Designing a nanobody against a Bacteroidales nucleotidyltransferase domain

A helical tryptophan is the most distinctive residue of this site, with tyrosines, glutamates and arginines for company and strands and loops nearby. The target is a nucleotidyltransferase domain-containing protein from Bacteroidales, and the binder is a nanobody. All structures and binding effects here are model predictions, so experiments might show something different.

Target sequence: MNNNHYCKTNTMKPQKNEQFLKQIKDTVTKTDPSAKIYLFGSRARGDAREDSDWDFLILDRHSKIPLEIQRKYRYPLYEIEWETGQVISTVIVSESKWEDPVFQVTPFFENIKKEGIIL

Starting nanobody: QVKLEESGGGLVQAGGSLRLSCAASGRTSSIHSMGWFRQTPGKERELVAAIHIKYGDTHYADSVKGRFTISRDNAKSTVYLQMNSLKPEDTAVYYCAAILTGSSYAYWGPGTQVTVSS

A model of the two together, with the target as the first chain:
Amino acid sequence: MNNNHYCKTNTMKPQKNEQFLKQIKDTVTKTDPSAKIYLFGSRARGDAREDSDWDFLILDRHSKIPLEIQRKYRYPLYEIEWETGQVISTVIVSESKWEDPVFQVTPFFENIKKEGIIL
Amino acid sequence: QVKLEESGGGLVQAGGSLRLSCAASGRTSSIHSMGWFRQTPGKERELVAAIHIKYGDTHYADSVKGRFTISRDNAKSTVYLQMNSLKPEDTAVYYCAAILTGSSYAYWGPGTQVTVSS
């Protein structure tokens, strides 16, 4: 079987989605046990195509989220992208900003409240 | 769909340098990440270096940090792996790989042999 030229990473099926999401949660939790993670976008709505990206919101306990903190979350997730062939997009927001009333009237906040799935 | 083609492999003495190139063609605007993997007979492919196209982040295996540098050519959808201070244990087939947005799998090149003699 010639897999090099036609090799595909496994397409995600319902059972593999559960394992994938568990892997994401475990990885983010290892970076910071207090982090909260939401799946959003088409994967959360249930209208994703097989090749759709995976969108995650990470709530971090620090009031400021400098690039170094963002990289601590993203670098282990890049390894999962390469293992699975899946594109992982992250939005990283401080908990204090998440709780800010001005932020809570944004379309982004409303979409997470409407369709987001906590992991 | 993308096609990846590696070049620059060959035989080099320990302590020497090589530069690998990976040219991407096809739907290159969708490339999310590109990277280099290597494989020796009987072992699993291992990540050597990767670059995230959108964010510009680079990532290296511990065994090559400080010796290898991944870079890209903004104009040509080409990534490079500069390999310095080569060791016999760097001997492997090196594969270029890409992850595209809107795809559920990675694309791979055919590989190029790097042989480091002691």

Numbering runs sequentially along each chain and follows no antibody scheme. Substitutions are always in the binder, and each variant is compared with the parent sequence, the best design so far. The first parent is the starting nanobody, which has no reliable modelled placement on the target.

With H52Y in place, the binder is predicted to outbind the parent sequence by a wide margin. A definite complex emerges, in which this CDR2 tyrosine lies against target Y78 and W82 and hydrogen bonds to W82. A larger ring that keeps a polar tip plausibly suits this aromatic patch. H52Y is carried forward.

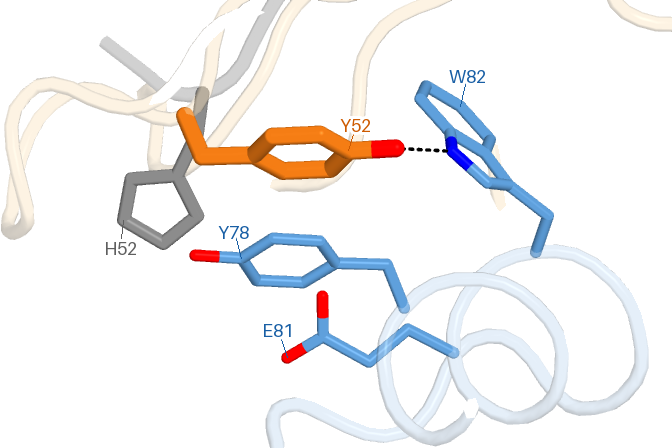
H52Y beside target Y78, E81 and W82, with the old side chain gray, the new one orange and target residues blue. Dashes in these pictures mark polar contacts in a single prediction; the text follows the consensus of the predictions, so the two can differ.

Note on A106K: predicted binding goes down. The CDR3 alanine only grazes target W82 and G85, whereas lysine rests against both, reaches T9, and hydrogen bonds with the backbones of C7 and W82. Despite further gains elsewhere, binder K54 loses its bond to target S89 and binder Y55 leaves target Y78. Those CDR2 losses may outweigh the gains, and the parent stays.

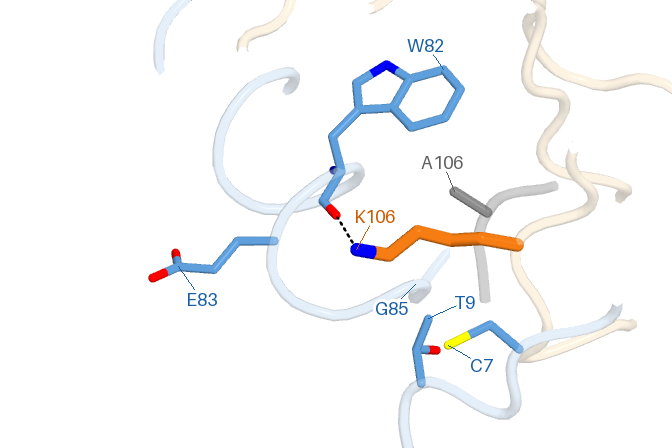
A106K with target C7, T9, W82, E83 and G85.

Once Y55N is introduced, the binder is expected to hold the target far more loosely, and no dependable complex remains. The parent's CDR2 tyrosine lies along target R74 and Y78 and hydrogen bonds to the backbone of T90. Asparagine probably lacks the surface and reach to do both jobs, so tyrosine is retained.

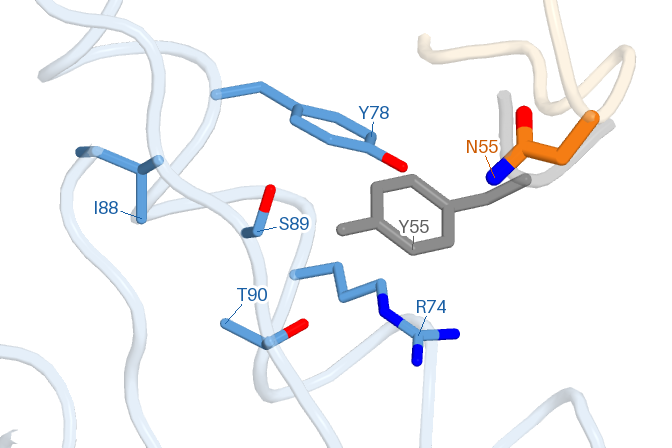
Y55N with target R74, Y78, I88, S89 and T90.

I'd call T58P+I99R a heavy loser for predicted binding, with no trustworthy placement left. In the parent, the backbone of CDR2 T58 hydrogen bonds to target Y75, and CDR3 I99 nestles against target E81 and W82. Proline constrains the backbone, and arginine puts charge where hydrocarbon was. Either could be responsible, and both are dropped.

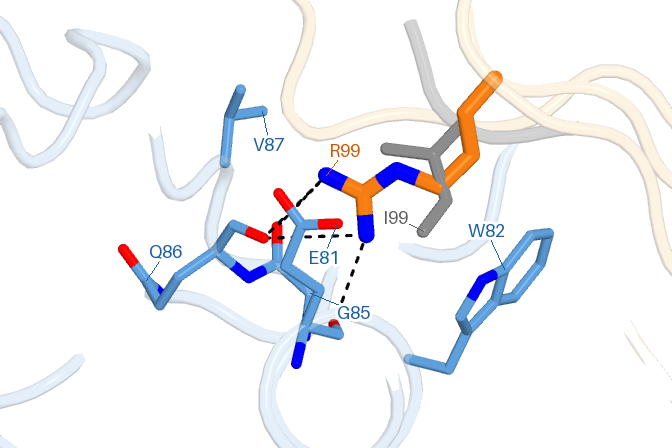
I99R, from the paired variant, with target E81, W82, G85, Q86 and V87.

With Y55R+S104R in place, the binder appears in the model to fall far short of the parent sequence, and its position becomes uncertain. CDR3 S104 had only brushed the target loops, including E50 and D51. Removing binder Y55 again sacrifices a ring beside target R74 and Y78, which may suffice to explain the result, though S104R is not tested alone. Neither is kept.

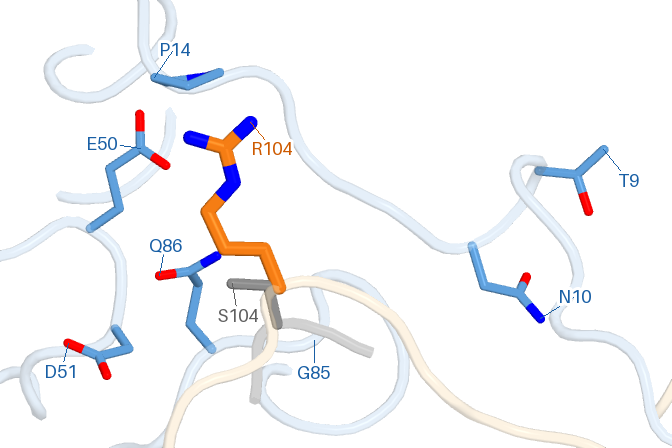
S104R, from the paired variant, with target T9, N10, P14, E50, D51, G85 and Q86.

Note on H59M+S103H: computed binding stays about level. CDR2 position 59 trades contact with target Y75 for Y78 and E79, while CDR3 position 103 turns a glancing contact with target D51 into a backbone-to-backbone hydrogen bond. Binder Y105 gains contact with target T9, but binder Y52 loses its packing against W82. The exchanges seem to cancel, and the parent stands.

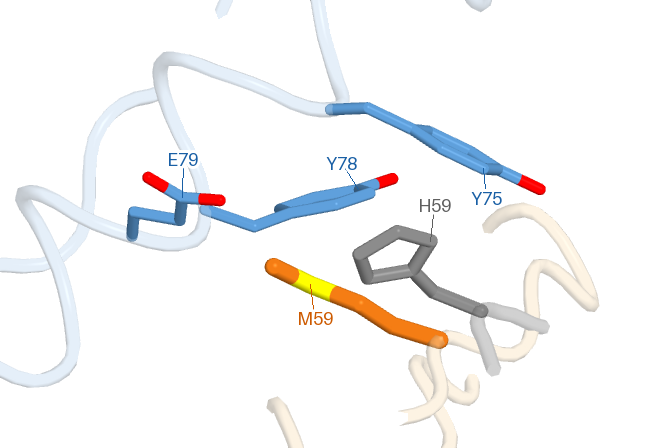
H59M, from the paired variant, with target Y75, Y78 and E79.

Once M34V+I99L is introduced, the binder is predicted to grip the target more tightly. CDR1 position 34 only skims target W82 before and after, while leucine 99 keeps target E81 and W82 and adds G85. Binder G102, S103 and S104 gain contacts with target D51 and D53, although binder Y52 and H59 lose some packing. Leucine may seat CDR3 better, but the credit cannot be divided. Both substitutions enter the parent sequence.

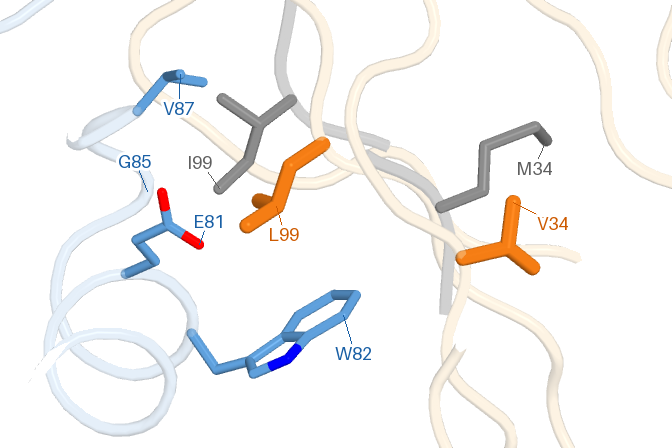
I99L and M34V with target E81, W82, G85 and V87.

I'd call A98V roughly neutral for predicted binding. Alanine and valine at this CDR3 position both sit at the fringe of target W82. Binder S33 settles against that ring with no evident benefit, and alanine stays.

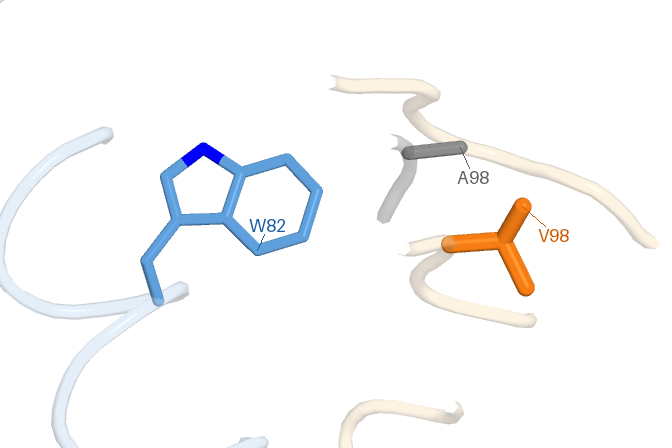
A98V with target W82.

With Y105R in place, the binder is expected to outbind the parent sequence. The CDR3 tyrosine scarcely meets target G85, but with arginine the two backbones hydrogen bond. Neighbouring binder S104 also gains bonds to target Q86 and the backbone of E50. No salt bridge appears for the arginine, so the benefit may come from a better-seated loop. Y105R is carried forward.

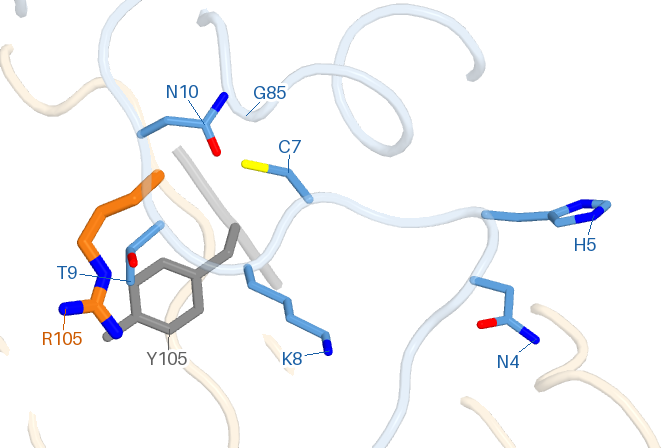
Y105R with target N4, H5, C7, K8, T9, N10 and G85.

Note on L99G: predicted binding drops sharply, and the model cannot place the binder reliably. Glycine removes the side chain that fits against target E81, W82 and G85, probably leaving a gap and a floppier CDR3. Leucine stays.

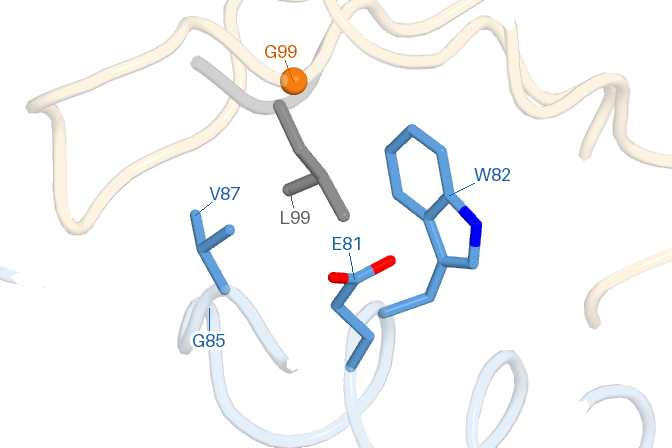
L99G with target E81, W82, G85 and V87.

Once L99F is introduced, the modelled binder holds the target far more loosely, again without a settled position. Phenylalanine is hydrophobic, but its broad, rigid ring may not fit where leucine meets target E81, W82 and G85. Shape seems to matter as well as greasiness, and the parent is unchanged.

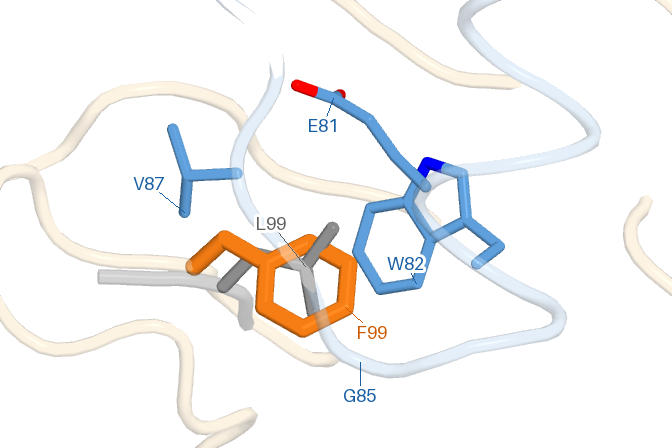
L99F with target E81, W82, G85 and V87.

I'd call S33A about neutral for computed binding. The CDR1 serine is only in light contact with target W82, and alanine sits more snugly against it. That small nonpolar contact apparently adds little, so serine remains.

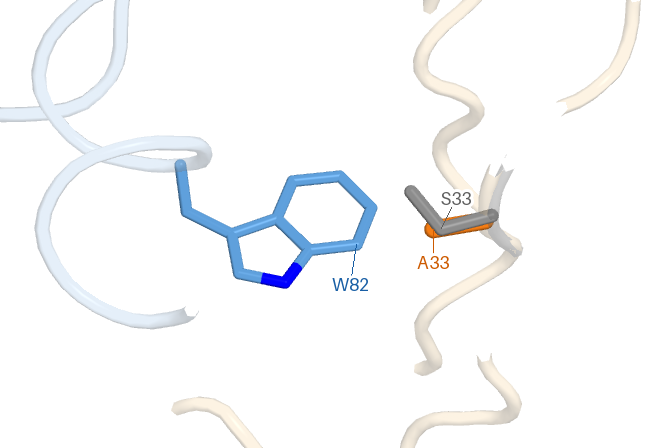
S33A with target W82.

With H32Y+S104K in place, the binder is predicted to underperform the parent sequence. CDR1 position 32 keeps target V87 but swaps a hydrogen bond to E81 for one to the I88 backbone. Lysine 104 forms a salt bridge with target E50, giving up serine's contacts with the E50 backbone, D51 and Q86. Binder R105 also loses its backbone bond to target G85. The new charge pair seemingly cannot repay these losses, though neither substitution can be singled out. Both are discarded.

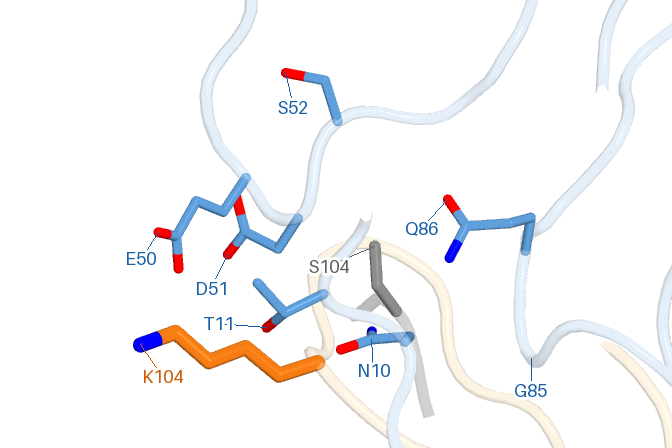
S104K, from the paired variant, with target N10, T11, E50, D51, S52, G85 and Q86.

Note on S104A: expected binding stays essentially put. Alanine still rests on target D51 but loses the hydrogen bonds to Q86 and the E50 backbone. Those bonds therefore look dispensable and are unlikely to explain the earlier gain from Y105R. The parent keeps serine.

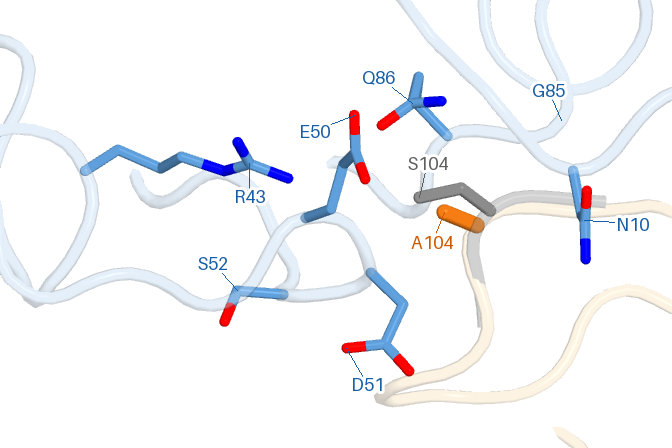
S104A with target N10, R43, E50, D51, S52, G85 and Q86.

Once L99K is introduced, predicted binding becomes far weaker, and no credible complex is found. Lysine might seem a good partner for target E81, but it replaces a branched hydrocarbon that also covers W82 and G85. Its charge is probably costly to bury there, so leucine is retained.

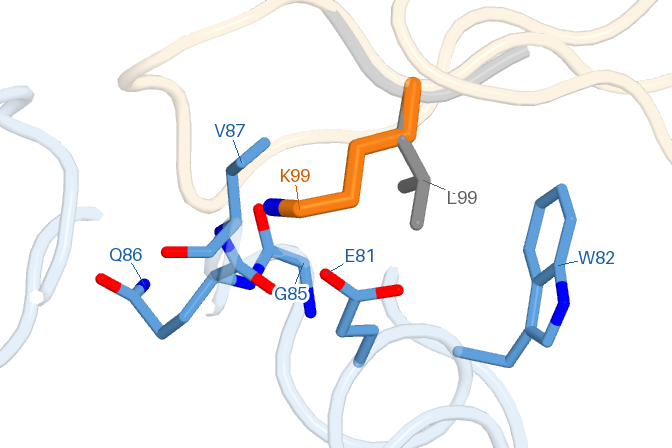
L99K, laid onto the earlier design's pose, with target E81, W82, G85, Q86 and V87.

I'd call G56N more or less neutral for predicted binding. The CDR2 glycine grazes target R71, while asparagine finds no lasting partner. Binder H59 regains target Y75, and binder D57 loses its contacts with Y75 and Y78, which suggests that this edge tolerates rearrangement. Glycine stays.

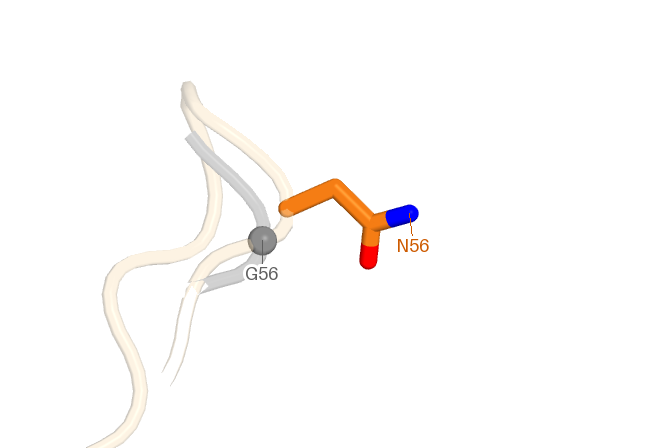
G56N, with no target residue close enough to be drawn.

With G56D+A106K in place, the binder appears in the model to match the parent sequence. Aspartate 56 makes no stable target contact, while lysine 106 replaces light contact with target C7 and G85 by a bond to the W82 backbone. Binder H59 gains target Y75, but binder D57 loses packing and S104 loses its bond to target E50. A106K is unfavorable in the earlier parent, and either the new background or G56D could explain the difference. Neither substitution is kept.

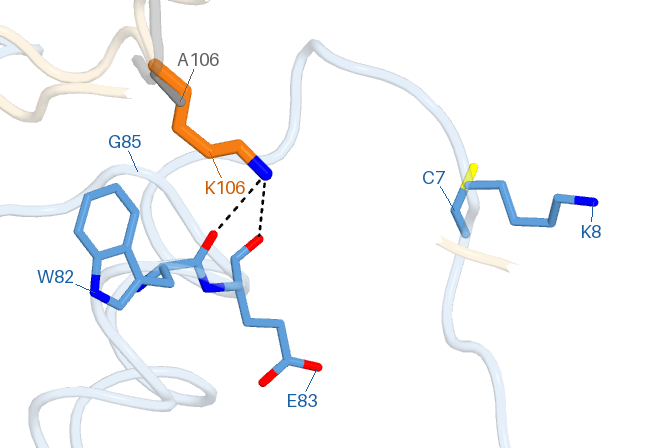
A106K, from the paired variant, with target C7, K8, W82, E83 and G85.

Note on D57E: computed binding hardly moves. Both CDR2 acids form a salt bridge with target R71, touch Y75 and hydrogen bond to Y78. The longer glutamate adds a salt bridge to target R74, but both it and binder Y55 lose packing against Y78, perhaps offsetting the gain. Aspartate stays.

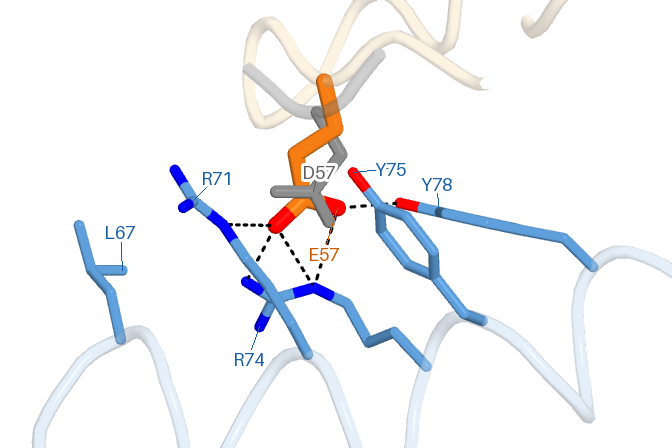
D57E with target L67, R71, R74, Y75 and Y78.

The best design overall carries M34V+H52Y+I99L+Y105R. It has a confidently modelled interface and is predicted to bind far better than the starting nanobody.

Final nanobody: QVKLEESGGGLVQAGGSLRLSCAASGRTSSIHSVGWFRQTPGKERELVAAIYIKYGDTHYADSVKGRFTISRDNAKSTVYLQMNSLKPEDTAVYYCAALLTGSSRAYWGPGTQVTVSS

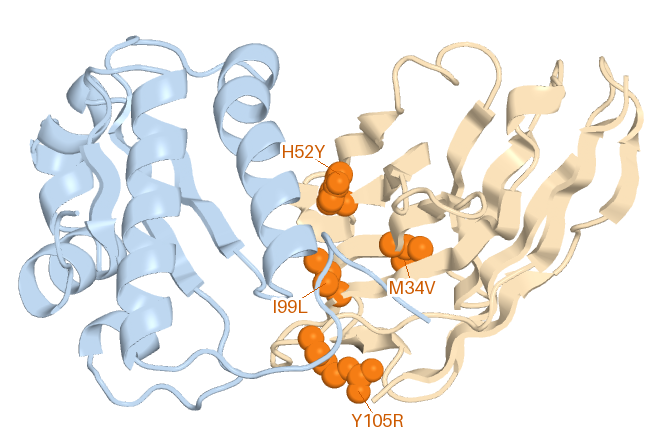
The whole final complex, with the target pale blue, the binder pale orange and side chains that differ from the start as orange spheres.

The predictions favor a binder built around target Y78 and W82. That means tyrosine at binder 52 to meet both rings, tyrosine at 55 to span target R74, Y78 and the T90 backbone, and a branched aliphatic residue at 99, leucine in the best design, against target E81, W82 and G85. Binder framework residues F37, R45 and W108 add packing against target Y6, though no variant tests them.

Around this core, the predictions favor arginine over tyrosine at binder 105, with CDR3 backbone bonds to target D51, D53 and G85. Either acid serves at binder 57 opposite target R71, and serine or alanine serves at 104. The modest changes tried at binder 33, 56 and 98 make little difference. The models argue against glycine, phenylalanine or lysine at 99, against giving up Y55, and against chasing a new salt bridge or extra contacts at the expense of those already holding the loops in place.